# Tuning an antibody Fv against YusO

The target is the putative HTH-type transcriptional regulator YusO from Acidobacteriota.

Target sequence, possibly one domain of the protein: MDNSPVNDVSCGSHPCPVSAALIEAARTLEMRLEQALTPLQLSLAKFGVLRCLVHEERPLPLSAIAQRQKCVRSNMTQLTDRLEADGLVRRVDDPEDRRAVLAEPTPAGKVAFERAVEVLRAEEERFLMGLSADERGVMTDLVRRFVACEAHVAT

Starting Fv, numbered sequentially along each chain: VH: EVQLQQSGAELVKPGSSVKISCKTSGDDFSRYAINWVKQSHGKSLEWIGNILARFDYTRYNQKFKGKATLTVDKSSSTAYIQLNSLTSEDSAVYYCARRSDSQSRYMLLGFEYWGQGTTLTVSS VL: DIVMTQSPASLSASVGDTVTITCRASEFIYYKLTWYQQKQGGSPQLLVYAASHLEDAVPSRFSGSGSGTQFSLKINRLQPEDFGTYYCQHSDDTTAAFGGGTKLEIK

Every structure and binding outcome here comes from computation, not experiment.

## Step 1: Light-chain Y31->M

Y31->M, in CDR-L1, is expected to leave binding about as is. The tyrosine rests against the target's R121, while methionine gives up that contact and only brushes the target's V117 and E118. The ring seems to contribute little that a flexible hydrophobic side chain cannot replace. The starting design remains the template, the best design so far on which each substitution is made.

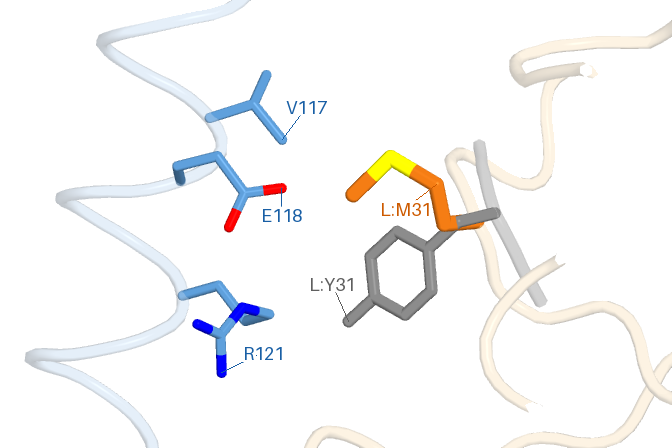
Light-chain Y31->M, with the old side chain in gray, the new one in orange and target residues V117, E118 and R121 in blue. Throughout, dashed lines are the polar contacts of just the one model drawn; the description keeps to bonds found in a majority of the models.

## Step 2: Light-chain Y31->H

For Y31->H, predicted binding is steady. Histidine, a smaller and more polar ring, loses the contact with the target's R121 and finds no lasting replacement. That this costs so little suggests the interface does not depend on position 31. The template keeps its tyrosine.

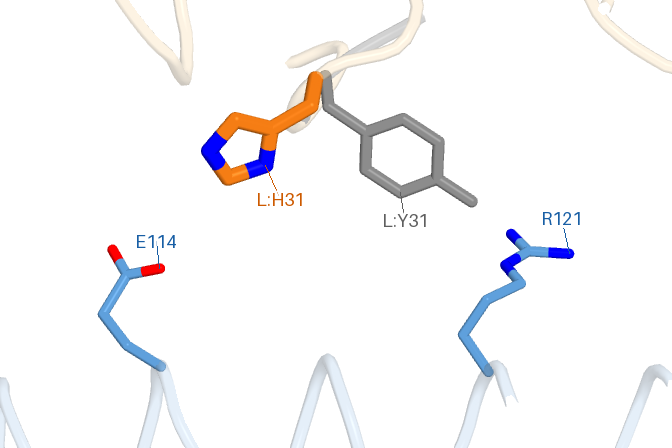
Light-chain Y31->H with target residues E114 and R121.

## Step 3: Heavy-chain L109->H

With L109->H, in CDR-H3, modelled binding stays put. Leucine only grazes the target's A133, and histidine makes no consistent contact at all. There is probably little to lose at such a peripheral position, and the template is unchanged.

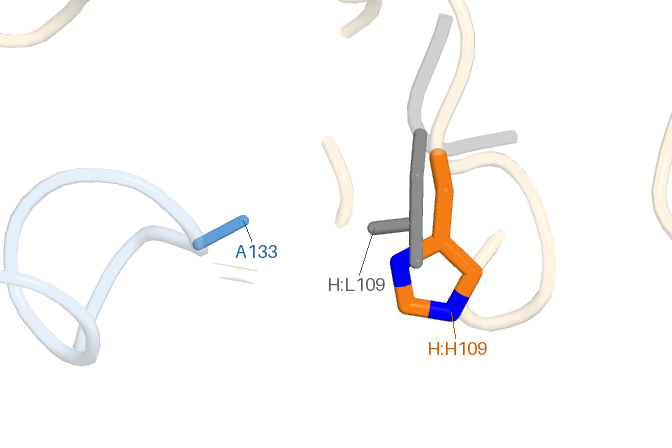
Heavy-chain L109->H with target residue A133.

## Step 4: Heavy-chain L52->W

Once L52->W is in place in CDR-H2, the Fv is predicted to bind more loosely. Leucine lies against the target's D134 and E135, and tryptophan keeps both while reaching the target's V138. Elsewhere, heavy-chain Y106 gains a contact with the target's R136 and light-chain D93 forms a salt bridge to it, but heavy-chain F55 loses touch with the target's E135.

The contacts alone do not explain the decline. One possibility is that the bulky indole crowds its neighbors in the loop. Leucine stays.

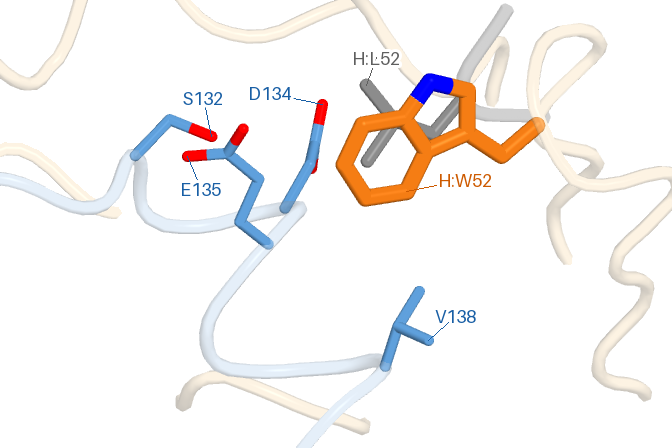
Heavy-chain L52->W with target residues S132, D134, E135 and V138.

## Step 5: Heavy-chain M107->V

The M107->V change in CDR-H3 is computed to be roughly neutral for binding. Methionine leans on the target's R121, whereas the shorter, branched valine meets the target's E125. Heavy-chain F55 also loses its contact with the target's E135. This looks like an even trade of modest contacts, and the template retains methionine.

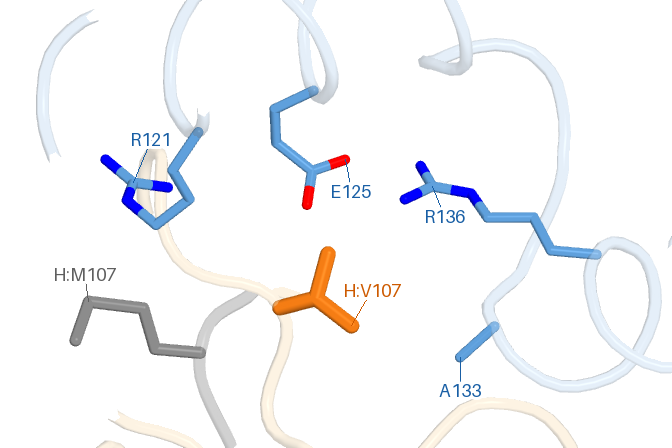
Heavy-chain M107->V with target residues R121, E125, A133 and R136.

## Step 6: Light-chain Y31->E

Y31->E is expected to make little difference to binding. Glutamate replaces the ring's packing against the target's R121 with a salt bridge, and light-chain D93 picks up a contact with the target's G137 and a hydrogen bond to its T140.

The charge pairing may only repay the cost of losing the ring and pulling a carboxylate away from water. With methionine, histidine and glutamate all about level with tyrosine, position 31 appears tolerant. The template stays the same.

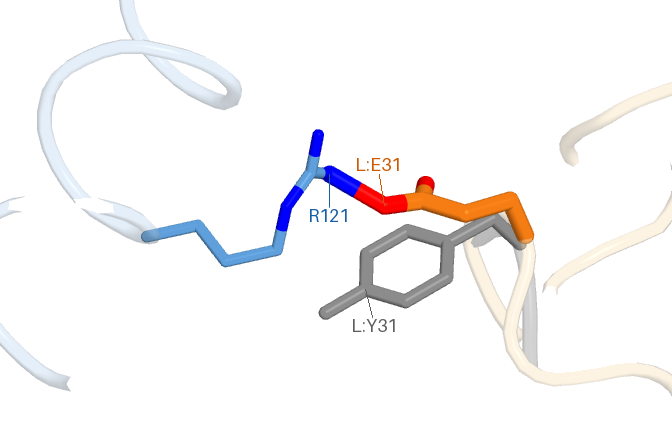
Light-chain Y31->E with target residue R121.

## Step 7: Heavy-chain Y57->E

For Y57->E, in CDR-H2, predicted binding is far lower. Tyrosine sits against the target's V138 and D141 and hydrogen-bonds to D141. With glutamate, the complex can no longer be modelled reliably, so the new contacts are unknown. A likely reason is that the substitution strips the cover from a hydrophobic valine and puts a negative charge beside an aspartate. Tyrosine is kept.

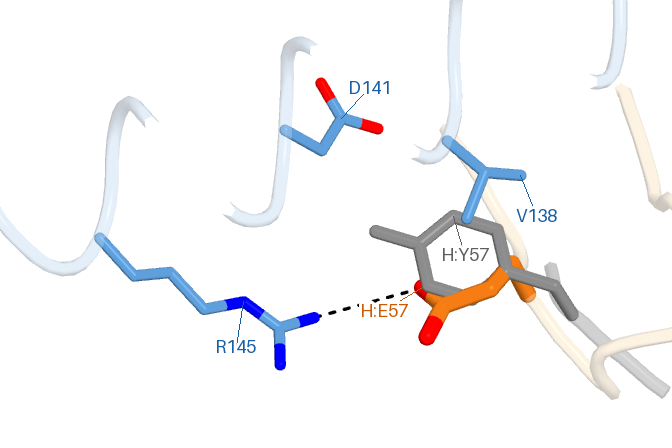
Heavy-chain Y57->E with target residues V138, D141 and R145.

## Step 8: Light-chain F28->S

With F28->S, in CDR-L1, modelled binding drops sharply. Phenylalanine presses against the target's H55, while the serine variant has no dependable placement on the target. A small polar side chain presumably cannot stand in for the ring's broad, flat surface. The template keeps F28.

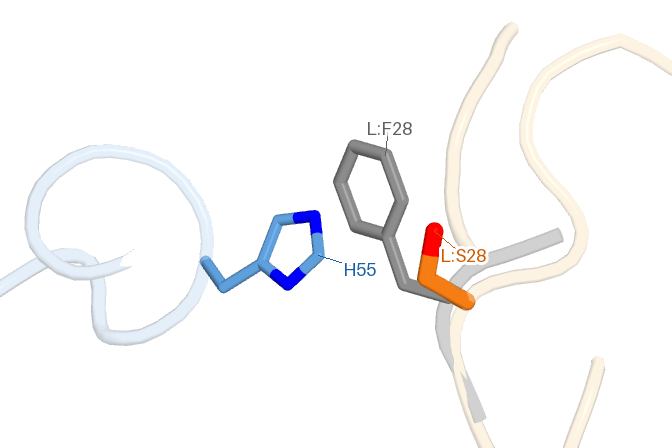
Light-chain F28->S, overlaid on the template's pose, with target residue H55.

## Step 9: Heavy-chain A33->H

Once A33->H is introduced in CDR-H1, the Fv is predicted to bind much more loosely. Alanine fits against the target's D134 and hydrogen-bonds to it through the backbone. With histidine, the position of the Fv becomes uncertain.

Histidine has the same backbone groups, so size is the probable culprit: a ring may prevent the close approach that the hydrogen bond needs. Alanine remains.

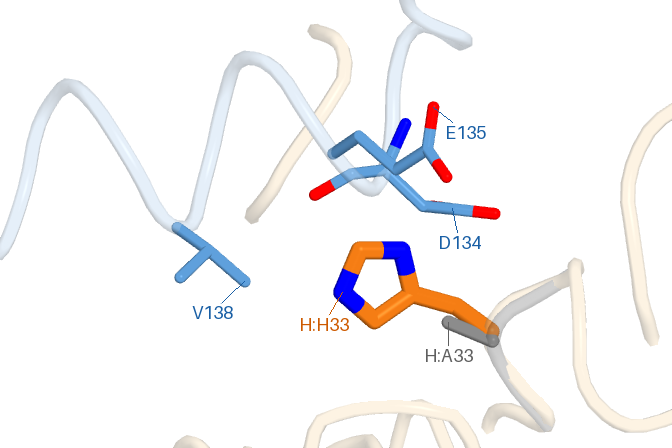
Heavy-chain A33->H, overlaid on the template's pose, with target residues D134, E135 and V138.

## Step 10: Light-chain Y30->G

The Y30->G change in CDR-L1 is predicted to hurt binding badly. Tyrosine hydrogen-bonds to the target's H55 and nestles against its V117, and the glycine variant yields no trustworthy binding arrangement. Glycine has no side chain to fill either role and may also make the loop floppier. The template is unchanged.

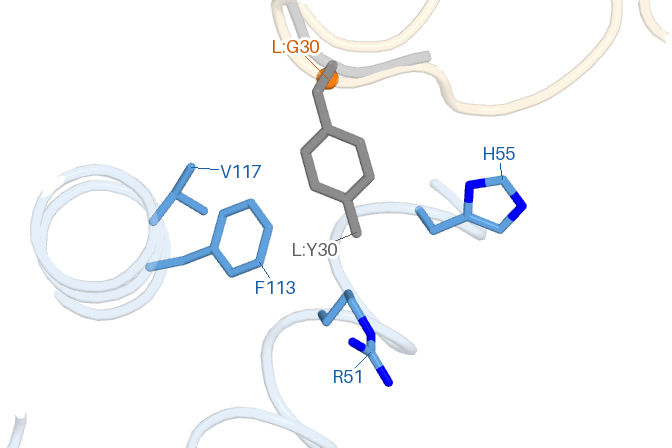
Light-chain Y30->G with target residues R51, H55, F113 and V117.

## Step 11: Light-chain Y30->V

Y30->V is expected to weaken binding greatly. Again, no reliable model of the complex emerges. Valine is hydrophobic and less flexible than glycine, but it is short and cannot form tyrosine's hydrogen bond to the target's H55. Together, the two variants suggest that this position needs the ring's reach, its hydroxyl or both. Y30 stays.

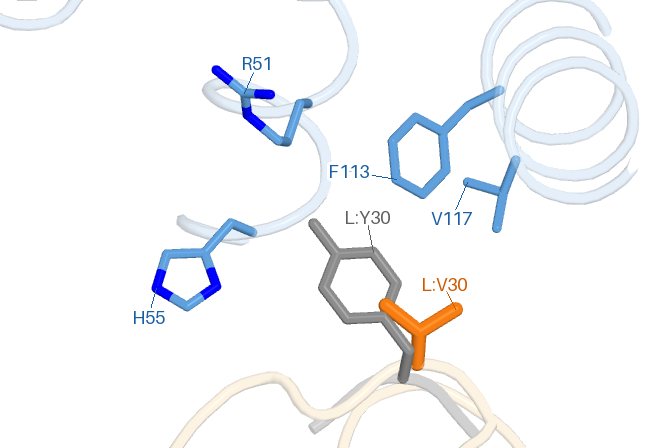
Light-chain Y30->V with target residues R51, H55, F113 and V117.

## Step 12: Light-chain K32->D

For K32->D, in CDR-L1, predicted binding is higher. Lysine has no persistent contact with the target, but aspartate forms a salt bridge with the target's R121. Light-chain Y30 gains a contact with the target's F113 and light-chain Y31 with its V117, while heavy-chain M107 loses its contact with R121.

Why should this salt bridge help when the one in step 6 does not? Plausibly because it also removes a positive charge near the arginine, and leaves the ring at light-chain position 31 in place. This variant becomes the template.

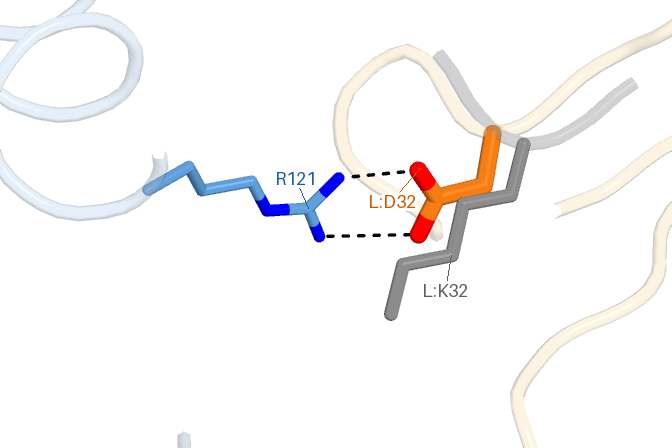
Light-chain K32->D with target residue R121.

## Step 13: Heavy-chain N50->R

With N50->R, in CDR-H2, modelled binding goes down. Asparagine only skims the target's D134, and arginine does no more, forming no salt bridge despite its opposite charge. Meanwhile, heavy-chain R59 loses its hydrogen bond to the backbone of the target's G137. The long, charged newcomer may disturb R59 while offering nothing in return. The template keeps N50.

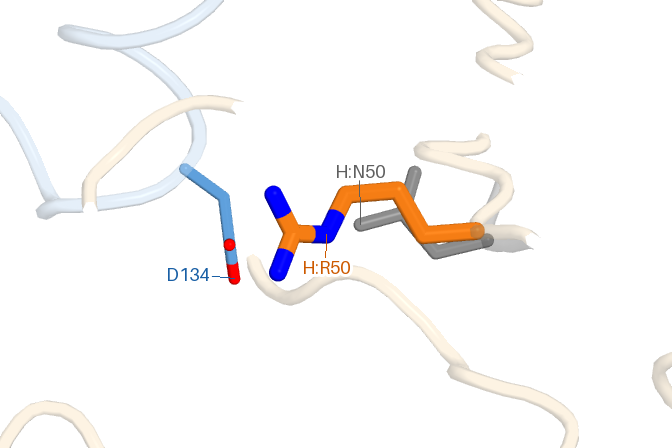
Heavy-chain N50->R with target residue D134.

## Step 14: Light-chain D93->Y

Once D93->Y is made in CDR-L3, the Fv is predicted to bind more tightly. In the template, aspartate touches the target's R136 and G137 and hydrogen-bonds to its T140. Tyrosine instead lies against the target's A133 and R136 and hydrogen-bonds to R136. Light-chain Y30 now contacts the target's H55 and regains its hydrogen bond to it, while light-chain Y31 loses the target's V117.

An aspartate might seem the natural partner for an arginine, but it forms no salt bridge in this template. Tyrosine probably does better by combining a broad packing surface with a polar tip. The substitution joins light-chain K32->D in the new template.

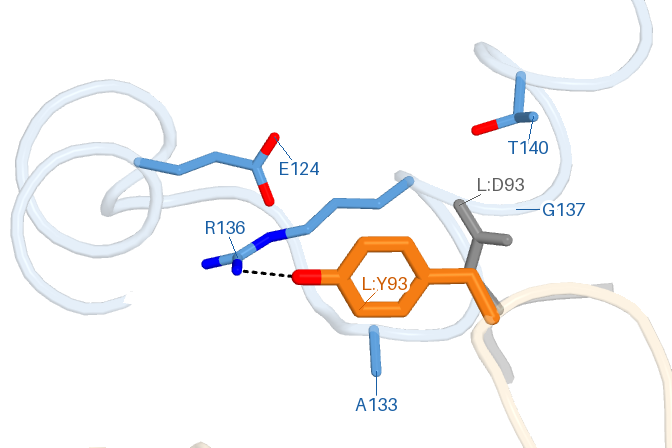
Light-chain D93->Y with target residues E124, A133, R136, G137 and T140.

## Step 15: Heavy-chain R59->K

The R59->K change in CDR-H2 is computed to be about neutral for binding. Arginine forms a salt bridge with the target's D141 and a hydrogen bond to the backbone of its G137. Lysine loses the hydrogen bond but keeps the salt bridge and rests against D141.

The positive charge may be what counts here. This also suggests that the lost hydrogen bond does not fully explain step 13. The template retains arginine.

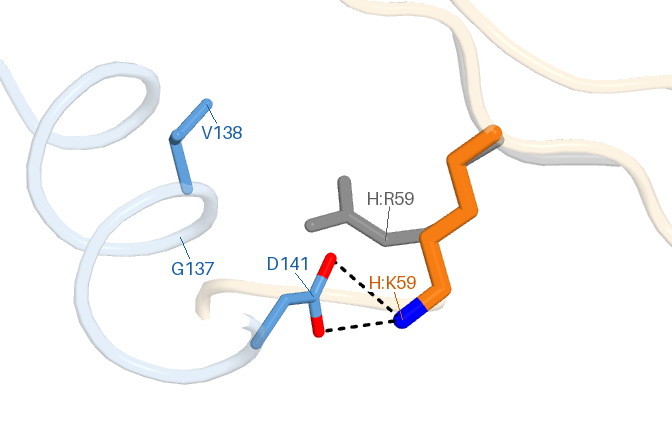
Heavy-chain R59->K with target residues G137, V138 and D141.

## The resulting design

The best design carries light-chain K32->D and D93->Y, with the heavy chain unchanged. Its predicted binding is far better than the starting design's, and its interface is modelled with confidence.

Final sequence: VH: EVQLQQSGAELVKPGSSVKISCKTSGDDFSRYAINWVKQSHGKSLEWIGNILARFDYTRYNQKFKGKATLTVDKSSSTAYIQLNSLTSEDSAVYYCARRSDSQSRYMLLGFEYWGQGTTLTVSS VL: DIVMTQSPASLSASVGDTVTITCRASEFIYYDLTWYQQKQGGSPQLLVYAASHLEDAVPSRFSGSGSGTQFSLKINRLQPEDFGTYYCQHSDYTTAAFGGGTKLEIK

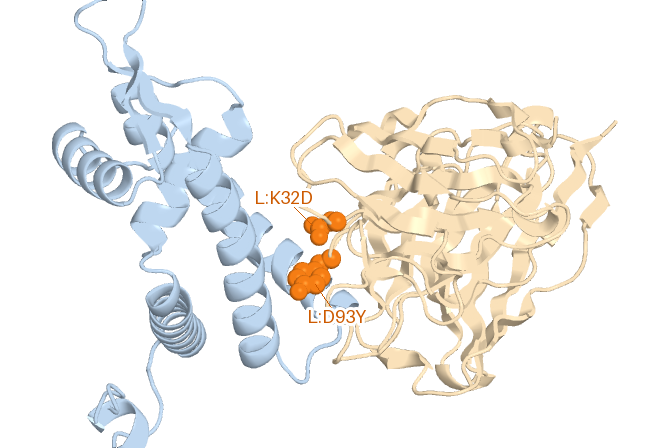
The whole final complex, with the target in pale blue, the Fv in pale orange and the side chains that differ from the start as orange spheres.

## What YusO wants from a binder

On the light chain, the predictions favor aromatic residues at F28 and Y30, which together cover the target's V54, H55, F113 and V117. They also favor an acidic residue at position 32 to pair with the target's R121, and tyrosine at 93 against the target's A133 and R136.

On the heavy chain, they favor a small residue at 33 beside the target's D134, leucine over tryptophan at 52, and tyrosine at 57 over the target's V138 and D141. Either arginine or lysine serves at 59, opposite D141. Heavy-chain R31, R54 and R99 also form salt bridges with the target's acidic D134 and E135 patch in the final model, though none is tested by substitution.

Light-chain 31 and heavy-chain 107 and 109 tolerate the substitutions tried, with no clear predicted gain. The predictions argue against shrinking light-chain F28 or Y30, adding bulk at heavy-chain 33 or 52, and placing an acid at heavy-chain 57 or an arginine at heavy-chain 50.